Client: The site on this target, the ferritin-like metal-binding protein YciE from Bacteroidota, mixes greasy side chains with lysines and acidic residues. How can a 63-residue minibinder cover the former while accommodating the charges?

Target sequence: MKTLEDLFKYQIKNLFSAETQLLIALQEMAKTINDKKLTKIIENHFDESKKQKSRLEVICREINISPSGKKCLAINGIIKEAEKFIKQAATNEVLDAGLIAIAQSIIHYEISRYGTAVRYAKELGLKEISEKLQETLDEEYNLNITLNKIAENKINRKALDTKK

Starting binder: QEKKEYQIRFLIELIEELEREIAFAKSFKDDDDDDDEDIEEFIDDQESKIRFLLALIAKLKSQ

Consultant: It begins by laying its first helix along the site, with aromatic rings and leucines against nonpolar surface and glutamates beside target lysines. Its second helix contributes less. All structures and binding effects here come from computation, not measurement.

Client: Each edit is to the binder, and the starting design is the current lead. How would you label leucine in place of Tyr6 plus arginine in place of Gln7: beneficial, detrimental or neutral?

Consultant: Strongly detrimental, by prediction. Tyr6 hydrogen-bonds to target Glu43, which leucine cannot do, and Gln7 rests against target Lys31, which could repel arginine. The variant finds no reliable binding position, and either edit could be responsible.

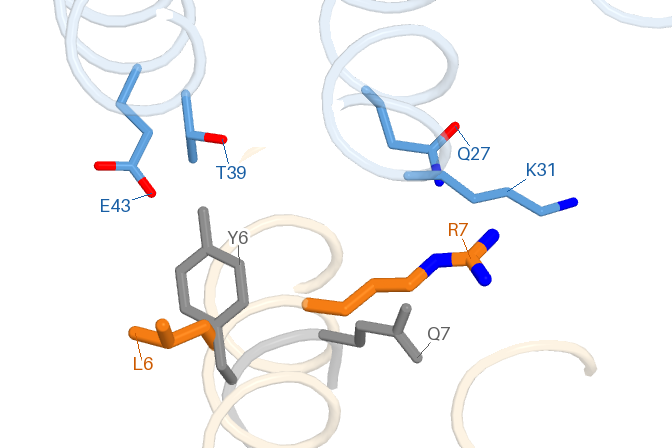
Leucine replaces Tyr6 and arginine replaces Gln7 near target Glu43 and Lys31, with old side chains gray, new ones orange and target residues blue. Dashes in these pictures mark polar contacts in a single prediction; the text goes by what most predictions agree on, which may be fewer bonds.

Client: Could histidine in place of Gln46 weaken the interaction?

Consultant: Unlikely; it is predicted to strengthen it greatly. Both residues only graze target Thr20 from the second helix, so local contact hardly explains the gain. Elsewhere, binder Glu21, Asp38 and Phe42 gain contact with target Phe16, Gly69 and Pro67 respectively, while binder Leu14 leaves target Phe46. Perhaps the helices seat better. This variant becomes the current lead.

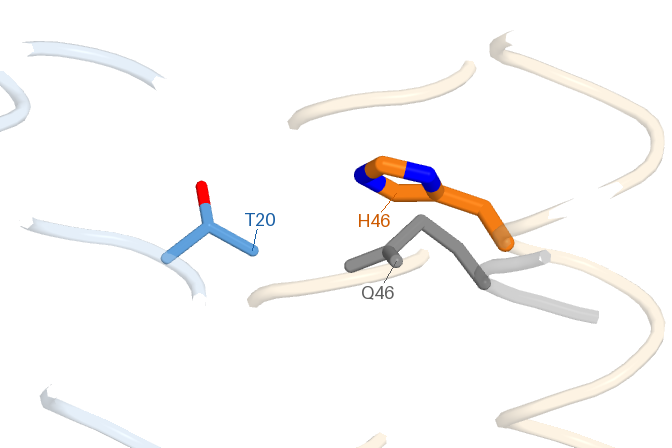
Histidine replaces Gln46 beside target Thr20.

Client: Would leucine in place of Phe10, with asparagine in place of Asp38, outcompete the current lead?

Consultant: No, it is expected to lose. Phe10 spans target Gln27, Ala30 and Phe46, whereas the smaller leucine keeps only Phe46. Asn38 gives up target Gly69 and merely brushes Ser68 and Lys70. The binder shifts, detaching its Tyr6 and Gln7. Neither edit can be blamed alone.

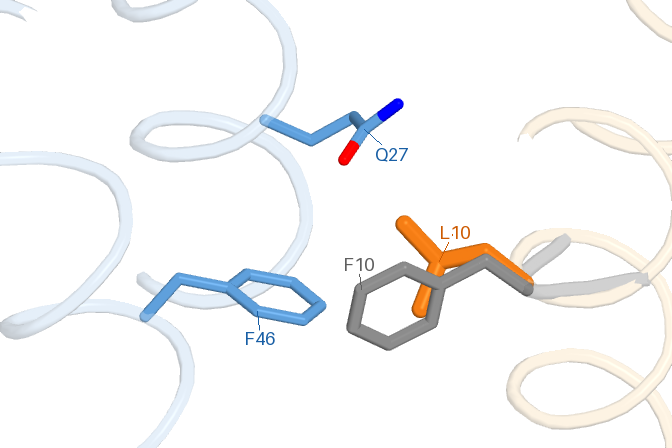
Leucine replaces Phe10 near target Gln27 and Phe46, with the old binder overlaid on the new pose.

Client: What label fits aspartate in place of Glu21, together with asparagine in place of Asp38?

Consultant: Detrimental, in the predictions. The shorter aspartate keeps the salt bridge to target Lys53 and the contact with Phe16, but loses the hydrogen bond to Thr20. Asn38 again leaves target Gly69. Reach may matter at binder position 21, though the shared Asn38 could explain both setbacks.

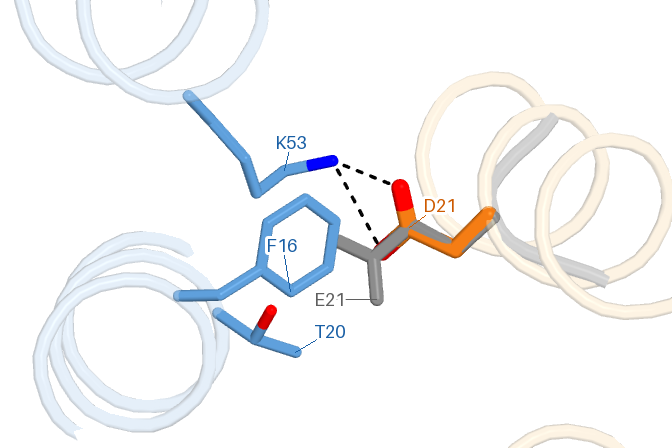
Aspartate replaces Glu21 near target Phe16, Thr20 and Lys53.

Client: Might proline in place of Asp30 weaken binding?

Consultant: Yes, the predicted weakening is large. This loop position has no lasting target contact with either residue. Proline restricts the backbone and might misalign the helices, which would fit binder Asp38 losing target Gly69, but the contacts leave the size of the drop unexplained.

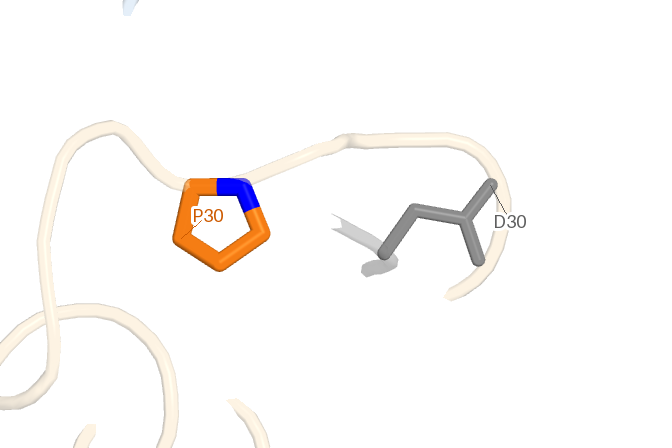
Proline replaces Asp30, with the old binder overlaid on the new pose and no target residue close enough to draw.

Client: Would arginine in place of Tyr6 and isoleucine in place of Phe28 beat the current lead?

Consultant: No, that variant is expected to lose badly. No dependable complex emerges. Arginine could in principle pair with target Glu43, but it lacks tyrosine's ring. Isoleucine removes the flat face lying on target Ile65, Ser66 and Pro67. Their separate costs are unknown.

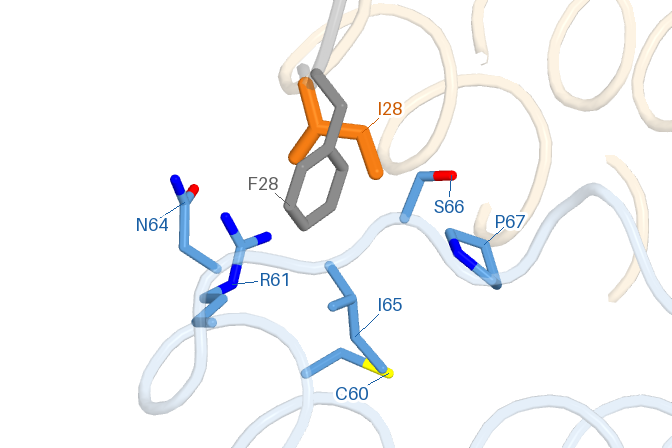
Isoleucine replaces Phe28 near target Ile65, Ser66 and Pro67, with the variant overlaid on the earlier pose.

Client: Is asparagine in place of Glu17 beneficial, detrimental or neutral?

Consultant: Very detrimental, as modelled. Glu17 lies against target Leu23 and Lys50 and forms a salt bridge with Lys53. Shorter, neutral asparagine holds none of these. The binder moves, its Tyr6 leaves target Glu43, and its Glu21 approaches the like-charged target Glu57. In this setting, the glutamate seems to steady the pose.

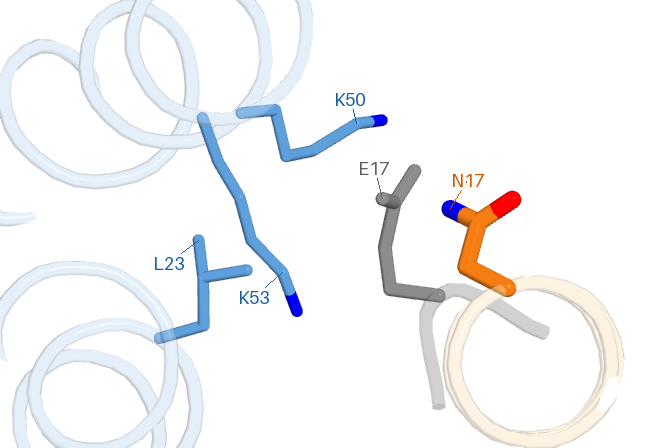
Asparagine replaces Glu17 near target Leu23, Lys50 and Lys53.

Client: Could phenylalanine in place of Gln7 and tryptophan in place of Glu13 weaken the interaction?

Consultant: Yes, severely, according to the prediction. Glu13 sits uncomfortably near target Asp47, but it also touches Phe46 and pairs with Lys50. The edits remove that salt bridge and put bulky rings into charged surroundings, including beside target Lys31. Either might account for the absence of a trustworthy pose.

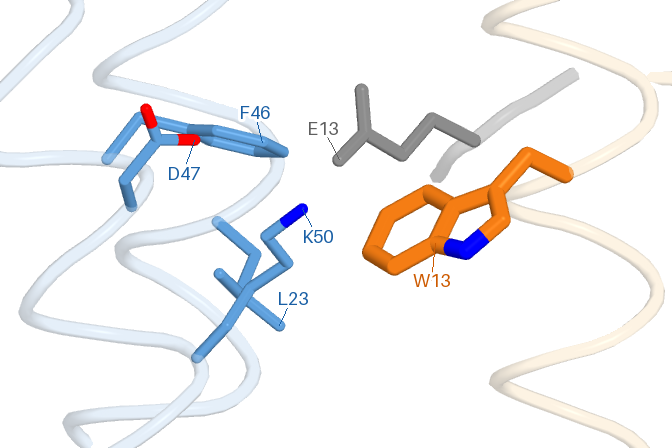
Tryptophan replaces Glu13 near target Phe46, Asp47 and Lys50.

Client: Would a variant with lysine in place of Leu14 and proline in place of Glu17 win out?

Consultant: No, it is predicted to fall far behind. It has no convincing placement. Lysine brings charge to where Leu14 meets target Leu23, Ile24 and Gln27. Proline removes the bridge to target Lys53 and tends to break helices. Both are plausible causes.

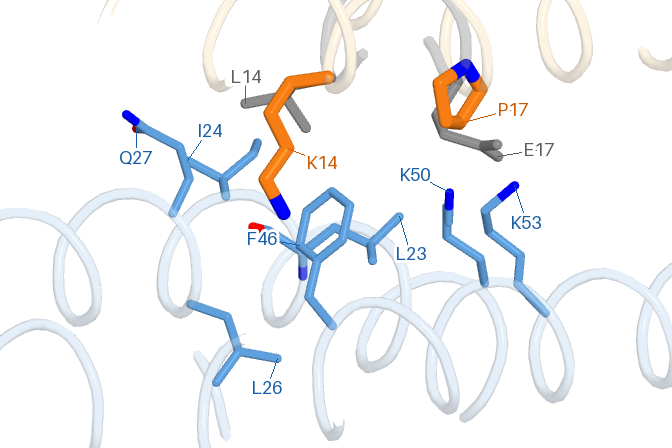
Lysine replaces Leu14 and proline replaces Glu17 near target Leu23, Ile24 and Lys53, with the variant overlaid on the earlier pose.

Client: How would you class arginine in place of Gln7 by itself?

Consultant: Detrimental, by prediction. Arginine gains a salt bridge to target Glu28 and still touches Lys31, but now sets positive charge against that lysine. Repulsion may outweigh the new pairing. The loss is milder than when Leu6 accompanied it, although that variant also lacked binder His46.

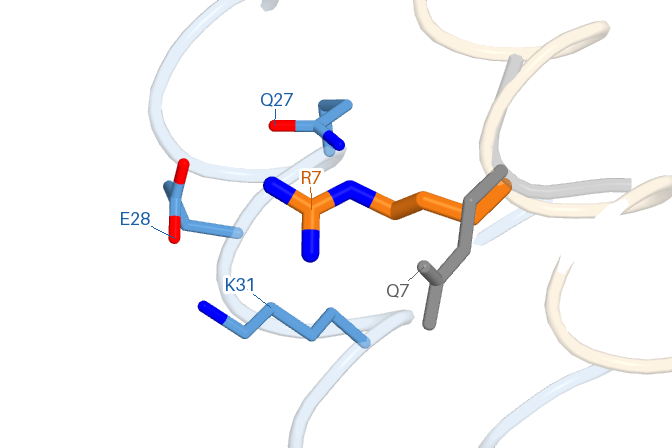
Arginine replaces Gln7 near target Glu28 and Lys31.

Client: Is leucine in place of Phe24 liable to weaken binding?

Consultant: Yes, the computed loss is large. The ring nestles among target Phe16, Glu57, Cys60, Arg61 and Pro67, and with leucine no credible pose remains. Being hydrophobic is apparently insufficient; the hollow seems to need phenylalanine's size and flat shape.

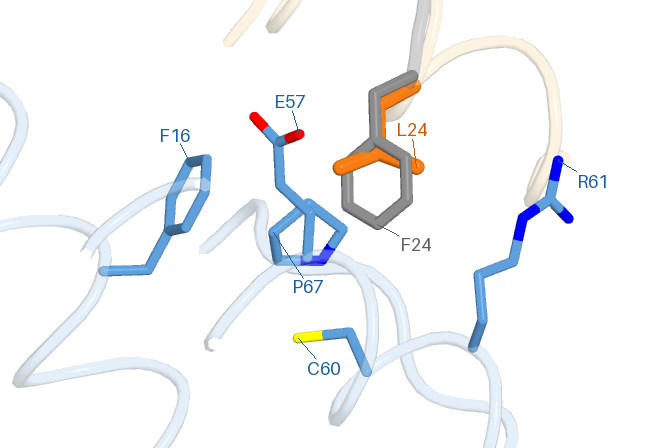
Leucine replaces Phe24 among target Phe16, Glu57, Cys60, Arg61 and Pro67.

Client: Would histidine in place of Phe10 outcompete the current lead?

Consultant: No, it is expected to bind less well. Histidine keeps no steady hold where phenylalanine covered target Gln27, Ala30 and Phe46. The binder shifts, and its Tyr6 and Gln7 let go. As the earlier Leu10 variant also suggests, a large nonpolar ring probably suits this surface better.

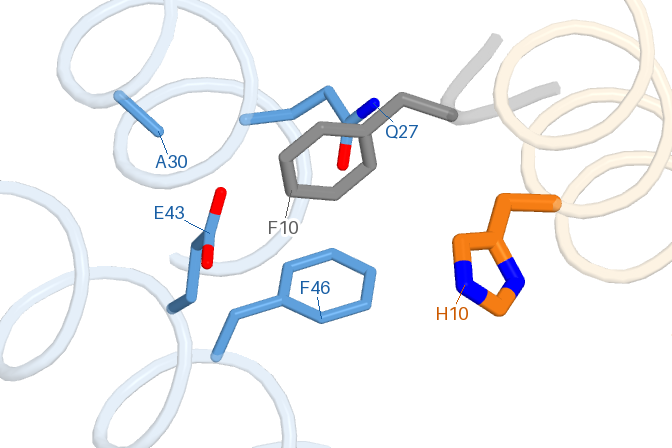
Histidine replaces Phe10 near target Gln27, Ala30 and Phe46.

Client: Which label goes to arginine in place of Glu17 plus tyrosine in place of Phe24?

Consultant: Heavily detrimental, as computed. The variant cannot be placed with any assurance. Arginine reverses the charge facing target Lys50 and Lys53, while tyrosine adds a hydroxyl that may not fit the hollow by target Cys60. The pairing prevents a verdict on either alone.

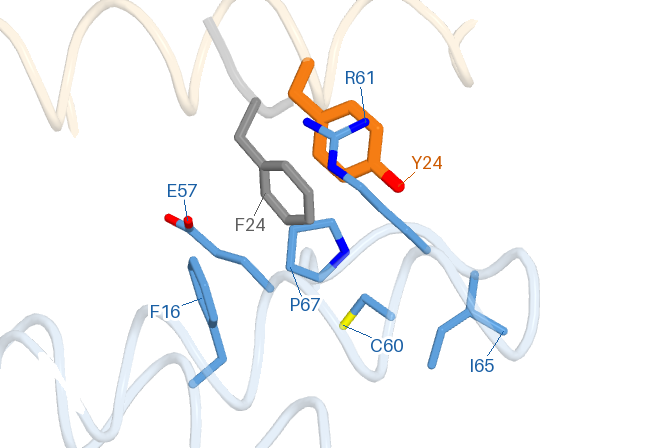
Tyrosine replaces Phe24 near target Phe16, Cys60 and Pro67.

Client: Could asparagine in place of Glu17, combined with valine in place of Lys49, weaken the interaction?

Consultant: Unlikely; it is predicted to strengthen it. Asn17 loses the bridge to target Lys53 and only skims Lys50 and Ser54. But where Lys49 touched target Ile24, valine covers both Leu23 and Ile24. The binder resettles: its Tyr6 and Gln7 release, its Phe10 reaches target Asp47 and Lys50, and its Leu11 meets target Phe46.

Since Asn17 alone fared badly, valine makes the difference here, probably by matching a greasy patch. Whether it would help without Asn17 is untested. Both edits carry forward into the current lead.

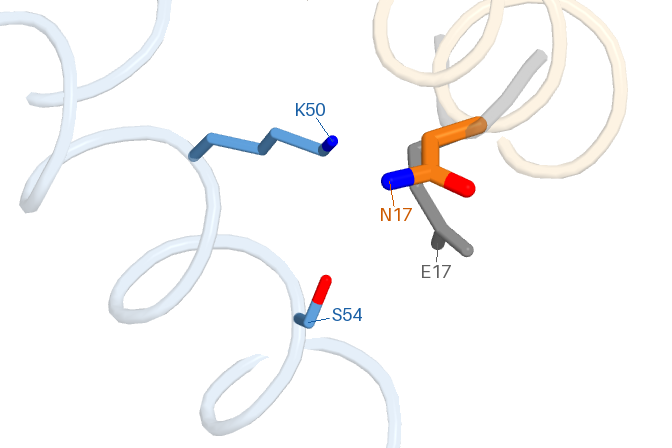
Asparagine replaces Glu17 near target Lys50 and Ser54, with the old binder overlaid on the new pose.

Client: Would leucine in place of Glu13 and tyrosine in place of Phe42 outdo the current lead?

Consultant: No, the predictions put that variant far behind. Leucine cannot keep the salt bridge to target Lys50, and tyrosine adds a polar tip where Phe42 lies against target Phe16, Pro67 and Ser68. No reliable arrangement appears, and the blame cannot be divided.

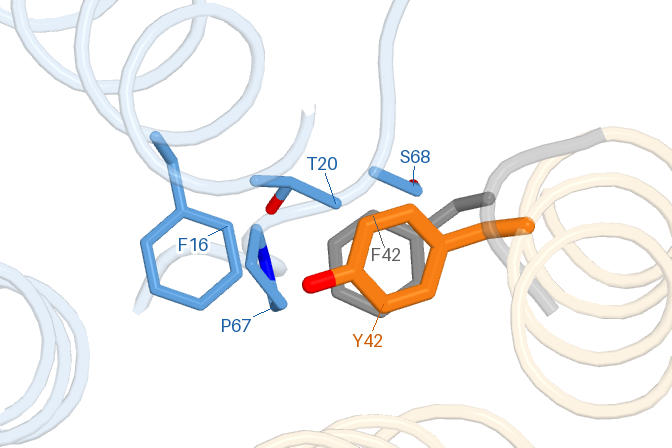
Tyrosine replaces Phe42 near target Phe16, Pro67 and Ser68.

Client: How do you label phenylalanine in place of Leu14 with glycine in place of Asp38?

Consultant: Sharply detrimental, by prediction. Leu14 now fits among target Leu23, Phe46 and Lys50, where a ring may be too bulky. Glycine removes Asp38's salt bridge to target Lys70 and may loosen the second helix. Either could explain why the pose becomes uncertain.

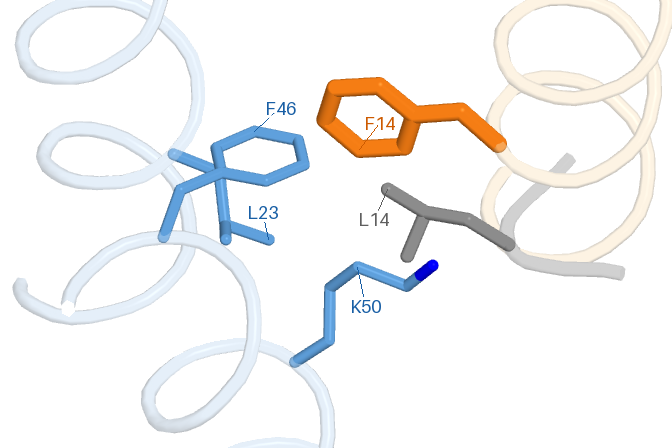
Phenylalanine replaces Leu14 near target Leu23, Phe46 and Lys50.

Client: Could leucines in place of both Phe10 and Phe24 weaken binding?

Consultant: Yes, a steep decline is predicted. The variant has no believable docking position. It loses the ring against target Phe46, Asp47 and Lys50, and the one against Glu57, Cys60, Arg61 and Pro67. Leu24 alone was very costly in the earlier lead, so it may suffice here.

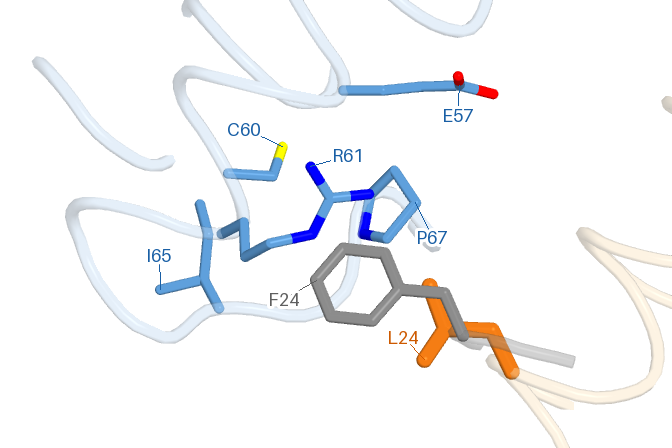
Leucine replaces Phe24 near target Cys60, Arg61 and Pro67, with Glu57 and Ile65 also drawn.

Client: Would alanine in place of Leu11 outcompete the current lead?

Consultant: No, it is expected to lose by a wide margin. Alanine falls short of target Phe46, which Leu11 touches, and binder Leu14 loses that ring too. The two leucines seem to work as one hydrophobic unit.

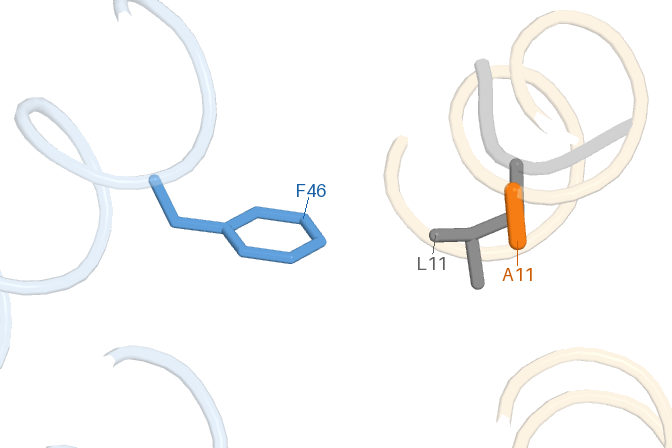
Alanine replaces Leu11 beside target Phe46.

Client: Which design comes out best overall, and what does this target want?

Consultant: The best carries histidine in place of Gln46, asparagine in place of Glu17 and valine in place of Lys49. Its interface is confidently modelled, and its predicted binding is far better than the starting design's.

Final binder: QEKKEYQIRFLIELIENLEREIAFAKSFKDDDDDDDEDIEEFIDDHESVIRFLLALIAKLKSQ

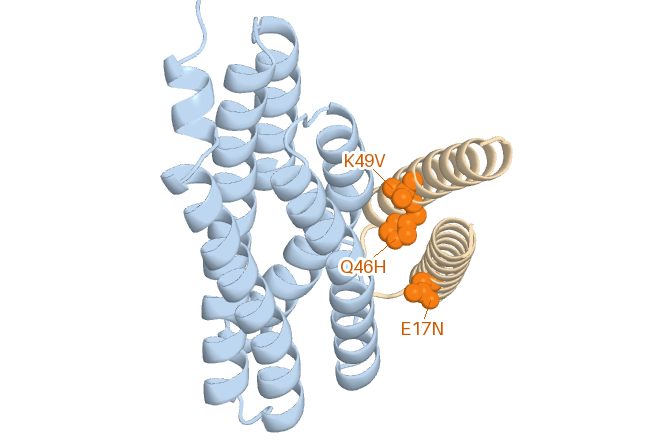
The final complex shows the target in pale blue and the binder in pale orange, with side chains that differ from the start as orange spheres.

Consultant: The predictions favor hydrophobic anchors spread along the site. Binder Phe10, Leu11 and Leu14 gather around target Phe46, while binder Phe24 fills the hollow by target Cys60 and Pro67. Binder Phe28 and Phe42 cover the adjoining loop, though neither was changed alone. On the second helix, the favored residues are His46 against target Thr20 and, alongside Asn17, nonpolar Val49 against target Leu23 and Ile24.

Around these anchors, the favored design answers lysines with acids: binder Glu13 pairs with target Lys50, Glu21 with Lys53, and Asp38 with Lys70. Binder position 17 depends on context, with asparagine succeeding only in the company of Val49.

The predictions argue against shrinking binder Leu11 or Phe24, making Phe10 polar, putting proline at loop position 30, or placing arginine beside target Lys31, even when it gains a salt bridge.